Researcher: The target is 6-carboxy-5,6,7,8-tetrahydropterin synthase from Lactococcus garvieae.

Its sequence: MKRIYRLKFYINASHAIRWEKGIGQKHNHTWEIVCEFKGLNDKFISFFEAEKVVRNILDKFEGTYLNETPTFQNINPTLENVTEVFFERLSQDIKKVDGQLVQVEIAEKPTHIFRIEAEDDL

The starting minibinder, our first template: SKLERYKRRAEMYRRLYLAALAEGVDPSDLPTEAENGFYDLTTPKGRAEYYRAMYRDYRREYLEALAAQ

Modelled complex:
């Protein structure tokens, strides 16, 4: 059997999509972020400690215009790219609490969802 | 602080807006909202439209944050 921890978060942030000649209109979203973890070597993970790890990453973006954060000045803040950034950062940081990232799923609105799964999920 | 950041960003976009107007853009020619949700930053008019929109958004955020104190 697989033992999976799932955490869900909401943040408010705005973004605009860049293209060659300009920029789209700024949109605010309530972003839904769903993270799944398993314990390294089947260790138990504290939900409280895992929440702190995820919140530490998310707090850099809460209430911001993503385009003007350091992270997204050189990365077009599409749903896909936002999800990739979160996946990469969380993959590293969750190890601090004996976790291994399984997947991240982000919705910018209920009907537009992007999901990244870790490779080698056995 | 969030309040100071909003104020600085509003002031920055106000200056950028005025600079774009100085390139020969008549403010009365600017539409209220972006056409097709897009700002063409290669033209002075498009830059003026974008900078005005950003100024207004950050000014609104600043005033809301100030009122919430």
């Amino acid at each position: 059997m697989k033992r999976i921890y799932r955490l869900k978060f909401y943040i408010n942030a705005s973004h605009a999509i860049r293209w060659e000649k300009g920029i789209g209109q700024k949109h605010n979203h309530t972003w839904e972020i769903v993270c799944e973890f398993k314990g390294l070597n089947d260790k138990f993970i504290s939900f409280f400690e895992a929440e702190k790890v995820v919140r530490n990453i998310l707090d850099k973006f809460e209430g911001t215009y993503l385009n003007e954060t350091p992270t997204f000045q050189n990365i077009n803040p599409t749903l896909e790219n936002v999800t990739e950034v979160f996946f990469e950062r969380l993959s590293q940081d969750i190890k601090k609490v004996d976790g291994q990232l399984v997947q991240v799923e982000i919705a910018e609105k209920p009907t537009h969802i992007f999901r990244i799964e870790a490779e080698d999920d056995l | 602080s969030k309040l100071e950041r909003y104020k600085r960003r509003a002031e920055m976009y106000r200056r950028l807006y005025l600079a774009a107007l100085a390139e020969g853009v008549d403010p009365s020619d600017l539409p209220t909202e972006a056409e097709n949700g897009f700002y063409d930053l290669t033209t002075p008019k498009g830059r003026a439209e974008y900078y005005r929109a950003m100024y207004r958004d950050y000014r609104r955020e600043y005033l809301e944050a100030l009122a919430a104190q």

Where is the site?

Modeller: It spans the target's loop around Trp19 to Gln25, the strand residue Lys26, a second loop from Glu62 to Tyr65, and helical Glu68. Every structure and binding effect here is a model's prediction, untested by assay.

Researcher: What does Y50F+M54A do? In the binder's second helix, Tyr50 rests on target Ile23, and Met54 on target Lys26 and Tyr65.

Modeller: The modelled interaction gets weaker. Phe50 still meets target Ile23, while Ala54 loses contact. Either the missing hydroxyl or the smaller side chain could be responsible.

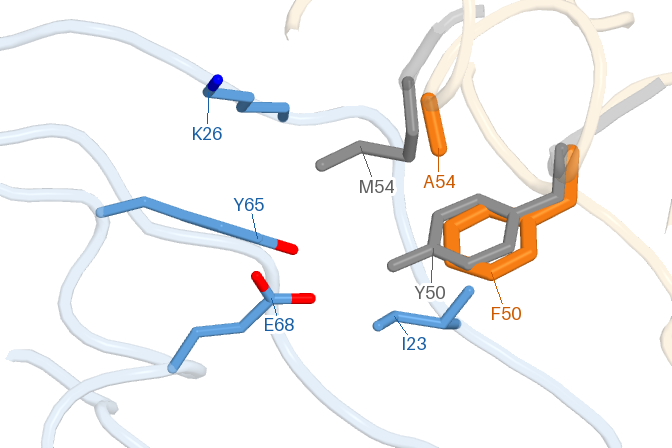
Y50F+M54A near target Ile23, Lys26 and Tyr65, with old side chains gray, new ones orange and target residues blue. The close-ups each come from a single predicted structure, whose polar contacts are dashed; the text follows the consensus of the predictions, so the two can differ.

Researcher: And R9Y+L41Q? Arg9, in the binder's first helix, forms a salt bridge with target Glu68. Leu41, in its loop, covers target Gly22 and Ile23 and makes a backbone hydrogen bond with target Lys21.

Modeller: This is predicted to impair binding, and the binder's placement becomes uncertain. Losing a charge pair or a hydrophobic contact could each matter.

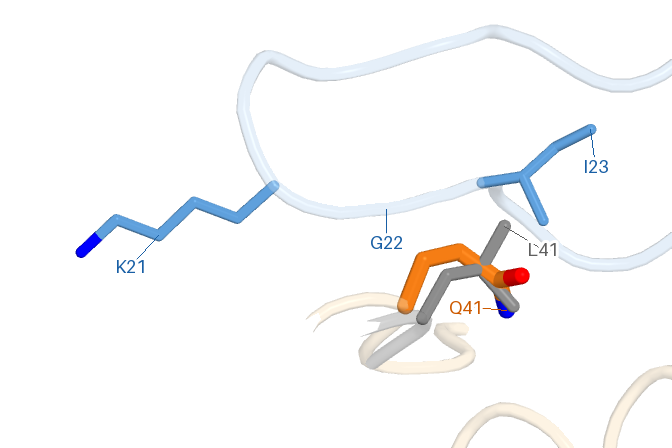
L41Q beside target Lys21, Gly22 and Ile23.

Researcher: M54T+Y58K changes Met54, lying against target Lys26 and Tyr65, and nearby Tyr58, which hydrogen-bonds to target Glu68.

Modeller: The modelled interaction gets stronger, so this becomes the template. Lys58 forms a salt bridge with target Glu68, perhaps outweighing Thr54's lack of contact and the loss of binder Tyr13's hydrogen bond to that glutamate.

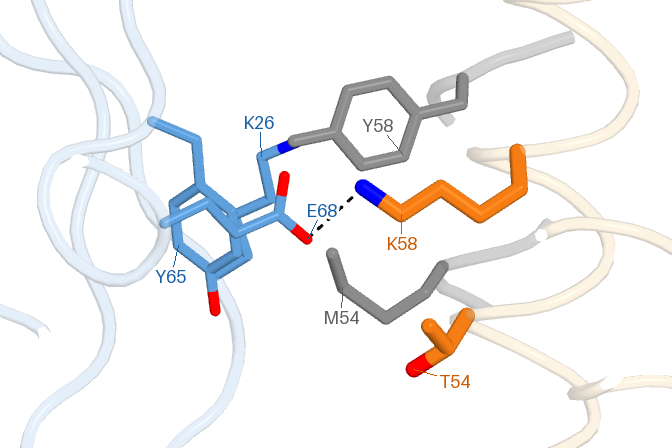
M54T+Y58K near target Lys26, Tyr65 and Glu68.

Researcher: What about Y39R+D40N in the binder's loop? Tyr39 lies against target Ile23 and Gln25, bonding backbone to backbone with the former. Asp40 grazes target Lys21.

Modeller: Predicted binding is greatly impaired, with no reliable pose. Both replacements shift the charge toward positive, which may be unwelcome near a target lysine.

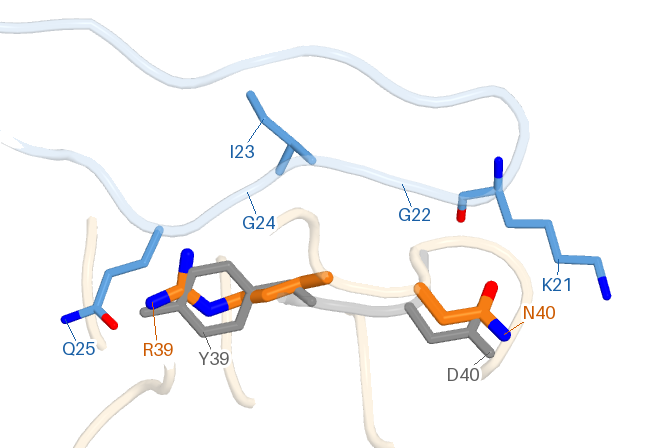
Y39R+D40N along target Lys21 to Gln25.

Researcher: R9N+K58Y replaces two residues that form salt bridges with target Glu68.

Modeller: The modelled interaction weakens. Tyr58 and binder Tyr13 hydrogen-bond to that glutamate, but Asn9 hardly reaches it. Neutral donors alone may not compensate for the lost charges.

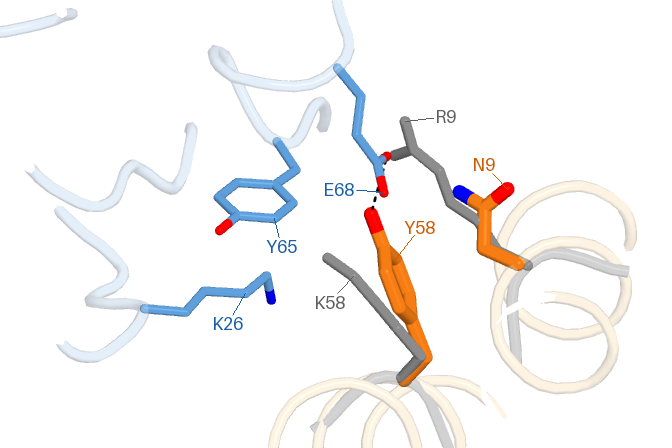
R9N+K58Y near target Lys26, Tyr65 and Glu68.

Researcher: How does G37Q+Y50F fare? Loop residue Gly37 makes a backbone hydrogen bond with target Gln25, and Tyr50 touches target Ile23.

Modeller: It is predicted to impair binding. Gln37 adds hydrogen bonding to target Gln25 and Phe50 keeps its contact, though binder Tyr39 leaves that glutamine. The contacts offer no clear explanation.

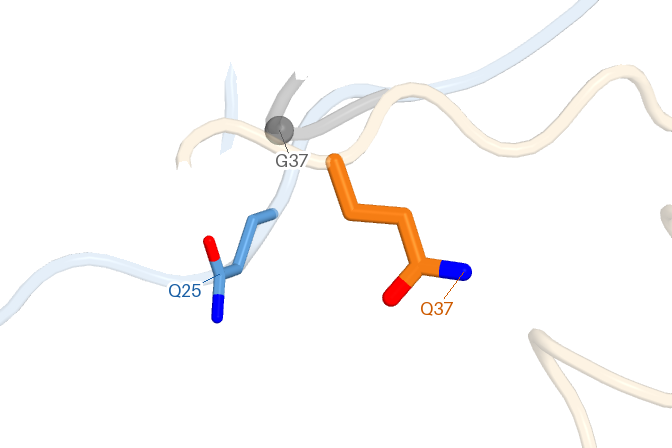
G37Q beside target Gln25.

Researcher: Consider F38V+L41F. Phe38 spreads over target Trp19 and Lys21 to Ile23. Leu41 touches target Gly22 and bonds to the backbone of target Lys21.

Modeller: The modelled interaction gets much weaker, and no dependable pose emerges. Shrinking one hydrophobic side chain while enlarging another may spoil the fit between the loops.

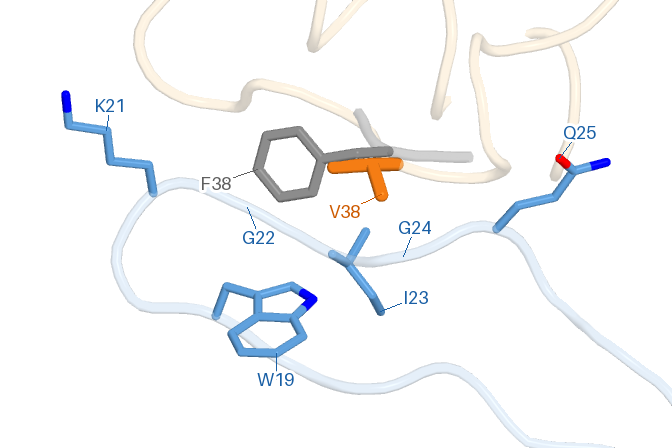
F38V against target Trp19 and Lys21 to Gln25.

Researcher: F38I+K58Y changes that same phenylalanine, along with the lysine paired with target Glu68.

Modeller: This design is predicted to improve binding and is the new template. Ile38 sits on target Trp19 and Gly22. Tyr58 lies across target Lys26 and Tyr65 and hydrogen-bonds to target Glu68. Binder Arg5 and Tyr6 gain hydrogen bonds to the backbone of target Gly63, although Gly37 and Leu41 lose their backbone bonds. Tyrosine may work here because Arg9 still supplies a charge, but Ile38 could also contribute.

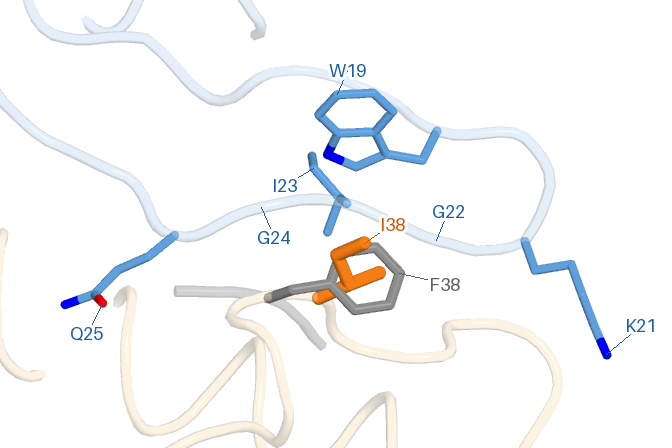
F38I against target Trp19 and Lys21 to Gln25.

Researcher: And R5Q+R9K, in the first helix? Arg5 bonds to the backbone of target Gly63, and Arg9 pairs with target Glu68.

Modeller: The modelled interaction is weaker. Lys9 preserves the salt bridge, while Gln5 only brushes the glycine, suggesting that arginine's reach matters at position 5.

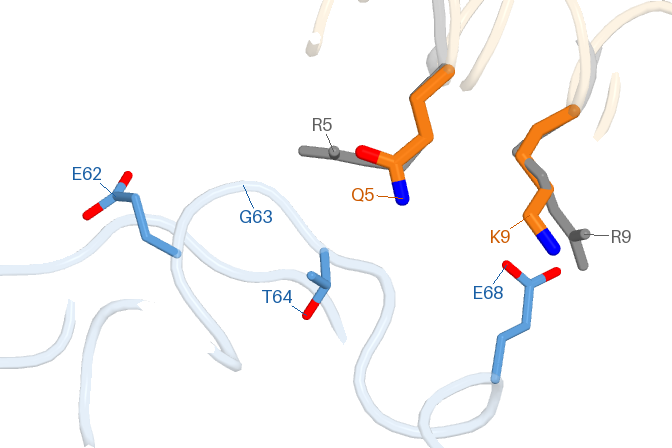
R5Q+R9K near target Glu62, Gly63 and Glu68.

Researcher: In L41H+Y58L, the old leucine touches target Ile23, and the tyrosine meets target Lys26, Tyr65 and Glu68.

Modeller: Predicted binding suffers badly, leaving the pose uncertain. Histidine is more polar than the leucine it replaces, and Leu58 has no hydroxyl for the glutamate; either might hurt.

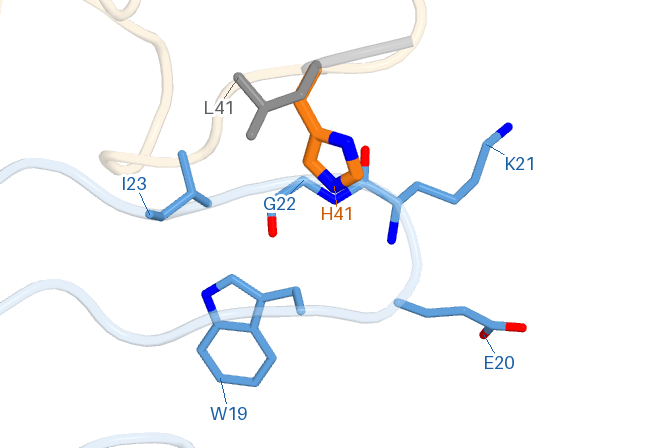
L41H beside target Trp19 to Ile23.

Researcher: What of R5H+E61Y? Arg5 bonds to target Gly63, and Glu61, in the second helix, forms a salt bridge with target Lys26.

Modeller: The modelled interaction weakens sharply, without a trustworthy placement. Histidine is shorter than arginine and tyrosine is uncharged, so both links may be lost.

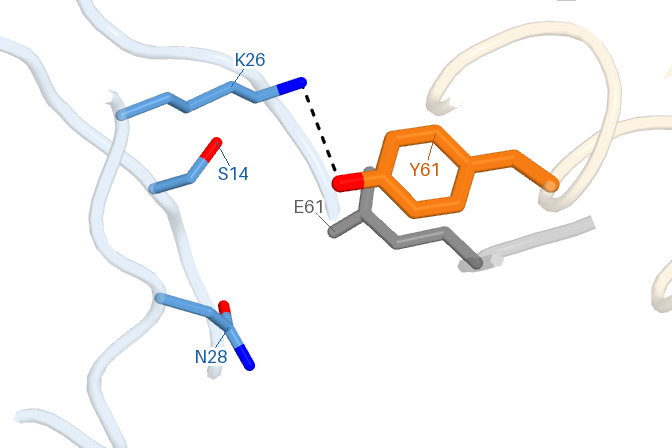
E61Y near target Ser14, Lys26 and Asn28.

Researcher: G37H+D40E alters two light contacts, Gly37 with target Ile23 to Gln25 and Asp40 with target Lys21.

Modeller: It is predicted to impair binding severely, and the pose is unresolved. Such faint contacts don't explain that. Glu40 keeps the charge, so the binder loop's shape may be at stake.

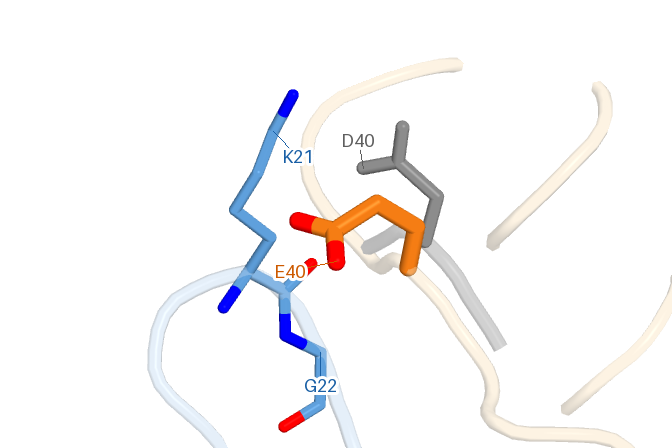
D40E beside target Lys21 and Gly22.

Researcher: How about K2R+Y6A, early in the first helix? Lys2 forms a salt bridge with target Glu62, and Tyr6 bonds to the backbone of target Gly63.

Modeller: The modelled interaction gets far weaker. Neither new residue holds a contact, and binder Glu61 loses target Lys26, although Leu41 regains its backbone bond. The helix probably loses a useful anchor.

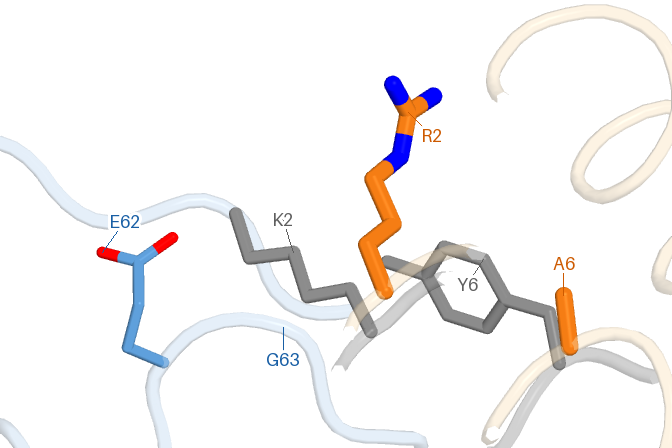
K2R+Y6A near target Glu62 and Gly63.

Researcher: What happens with M12L+P31A? Met12, in the first helix, skims target Glu68, while loop residue Pro31 has no lasting contact.

Modeller: Predicted binding improves, making this the template. Neither new residue steadily touches the target, yet binder Leu41 regains its backbone bond to target Lys21, and binder Thr42 settles against that lysine. The effect looks indirect, perhaps through how the loop sits.

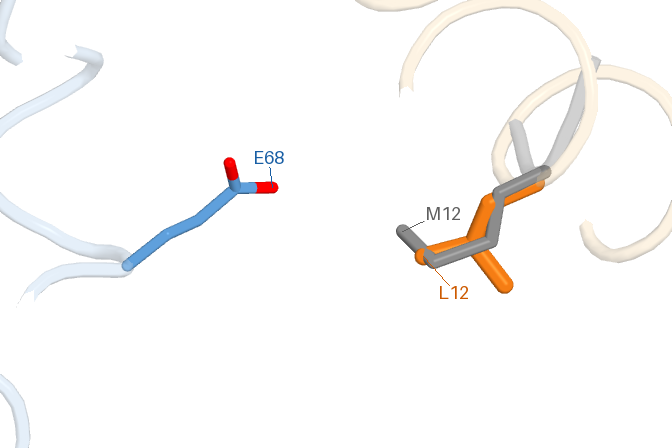
M12L near target Glu68.

Researcher: And E33T+D40H, in the loop? Glu33 makes no persistent contact, and Asp40 grazes target Lys21.

Modeller: The modelled interaction is much weaker, with no convincing pose. Removing two negative charges might disturb the loop or its attraction to the target's lysines.

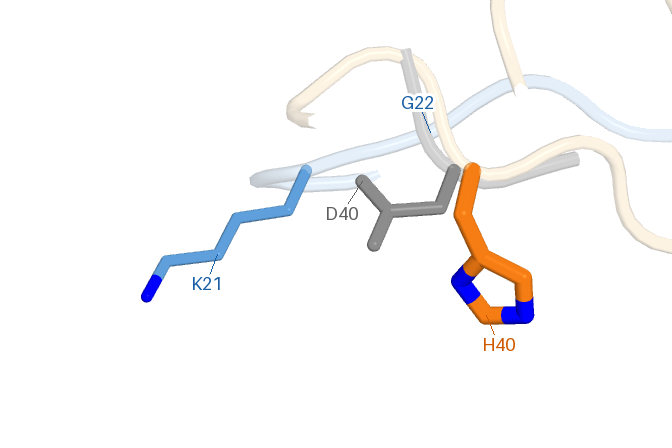
D40H beside target Lys21 and Gly22.

Researcher: R5Y+Y39L replaces the arginine bonded to target Gly63 and the tyrosine that covers target Gly24 and Gln25 and bonds to target Ile23.

Modeller: This is predicted to impair binding greatly, and placement is unreliable. Leucine could keep a backbone bond, so the missing ring or arginine seems the likelier cause.

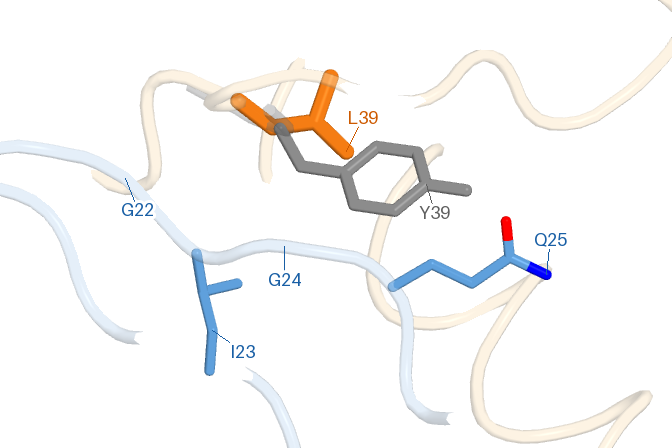
Y39L along target Gly22 to Gln25.

Researcher: Y39Q+E61I changes that tyrosine and the glutamate paired with target Lys26.

Modeller: Modelled binding weakens substantially, and the pose is in doubt. Glutamine lacks a broad, flat face and isoleucine cannot form a salt bridge, so either could contribute.

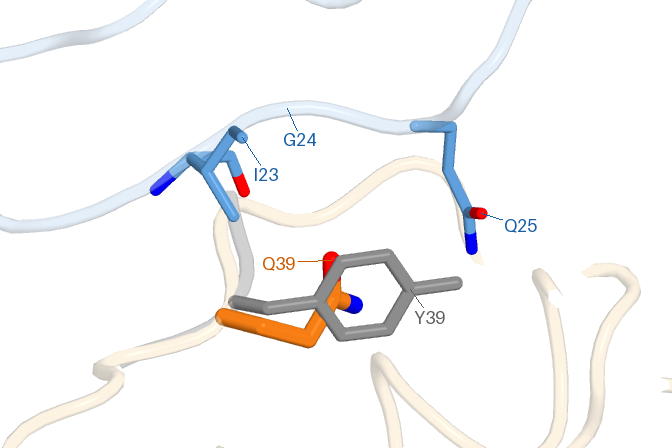
Y39Q beside target Ile23, Gly24 and Gln25.

Researcher: What about R9L+Y50F? Arg9 pairs with target Glu68. Tyr50 rests on target Ile23 and, in this template, hydrogen-bonds to target Tyr65.

Modeller: A large impairment of binding is predicted, with no settled pose. Both replacements strip away polar groups that had target partners, a plausible cause.

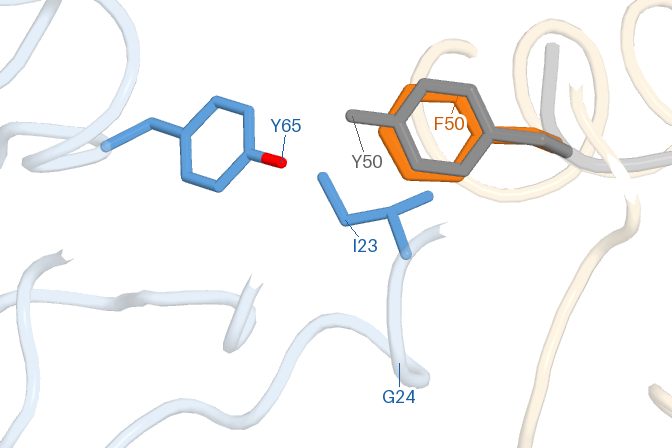
Y50F near target Ile23, Gly24 and Tyr65.

Researcher: And R5N+D40T, where Arg5 bonds to target Gly63 and Asp40 lightly touches target Lys21?

Modeller: The modelled interaction gets far weaker. Asn5 loses contact, and Thr40 only brushes target Lys21 and Gly22. Binder Tyr58 and Glu61 both release target Lys26, suggesting a wider shift that small gains elsewhere cannot offset.

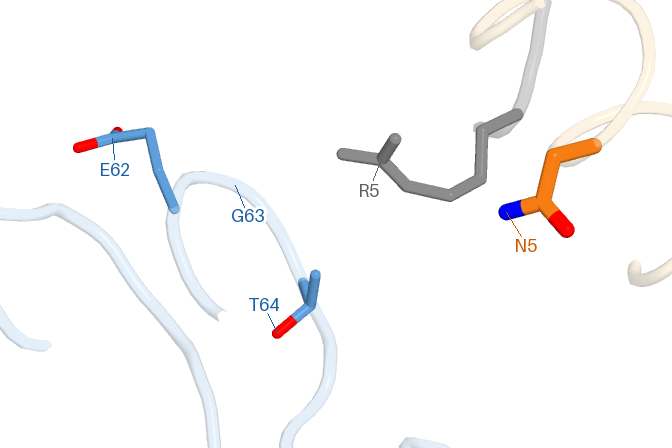
R5N near target Glu62, Gly63 and Thr64.

Researcher: Which design is best overall?

Modeller: The one carrying M12L+P31A+F38I+M54T, with Tyr58 restored. Its interface is confidently modelled, and it is predicted to bind far better than the start.

Its sequence: SKLERYKRRAELYRRLYLAALAEGVDPSDLATEAENGIYDLTTPKGRAEYYRATYRDYRREYLEALAAQ

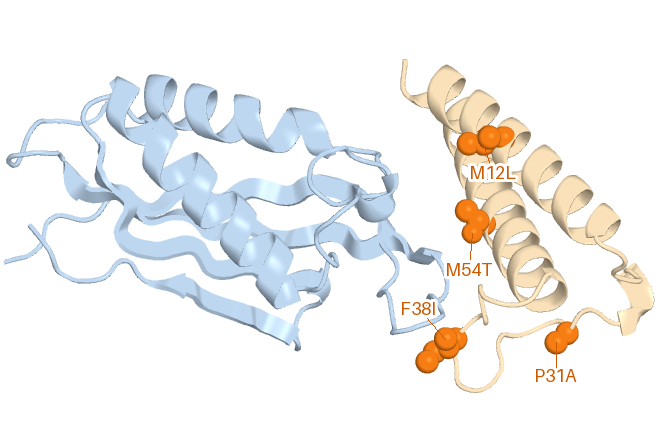
The final complex, with the target pale blue, the binder pale orange and side chains differing from the start as orange spheres.

Researcher: What does this target want from a binder?

Modeller: The predictions favor long hydrogen-bond donors, Arg5 and Tyr6, at the backbone of target Gly63. Target Glu68 suits a positive charge, Arg9, supported by Tyr13 and Tyr58. Target Lys26 suits the acidic Asp57 and Glu61, with Tyr58's ring alongside.

Against the target's first loop, they favor hydrophobic Ile38 and Leu41, aromatic Tyr39 and small Thr42, with backbone hydrogen bonds from positions 39 and 41. Tyr50 links target Ile23 and Tyr65.

They disfavor replacing binder Arg5, Arg9, Tyr39, Leu41 or Glu61, removing Tyr50's hydroxyl, or altering Gly37 or Asp40, however light their contacts look. Replacements always came in pairs, so each single-position preference remains an inference.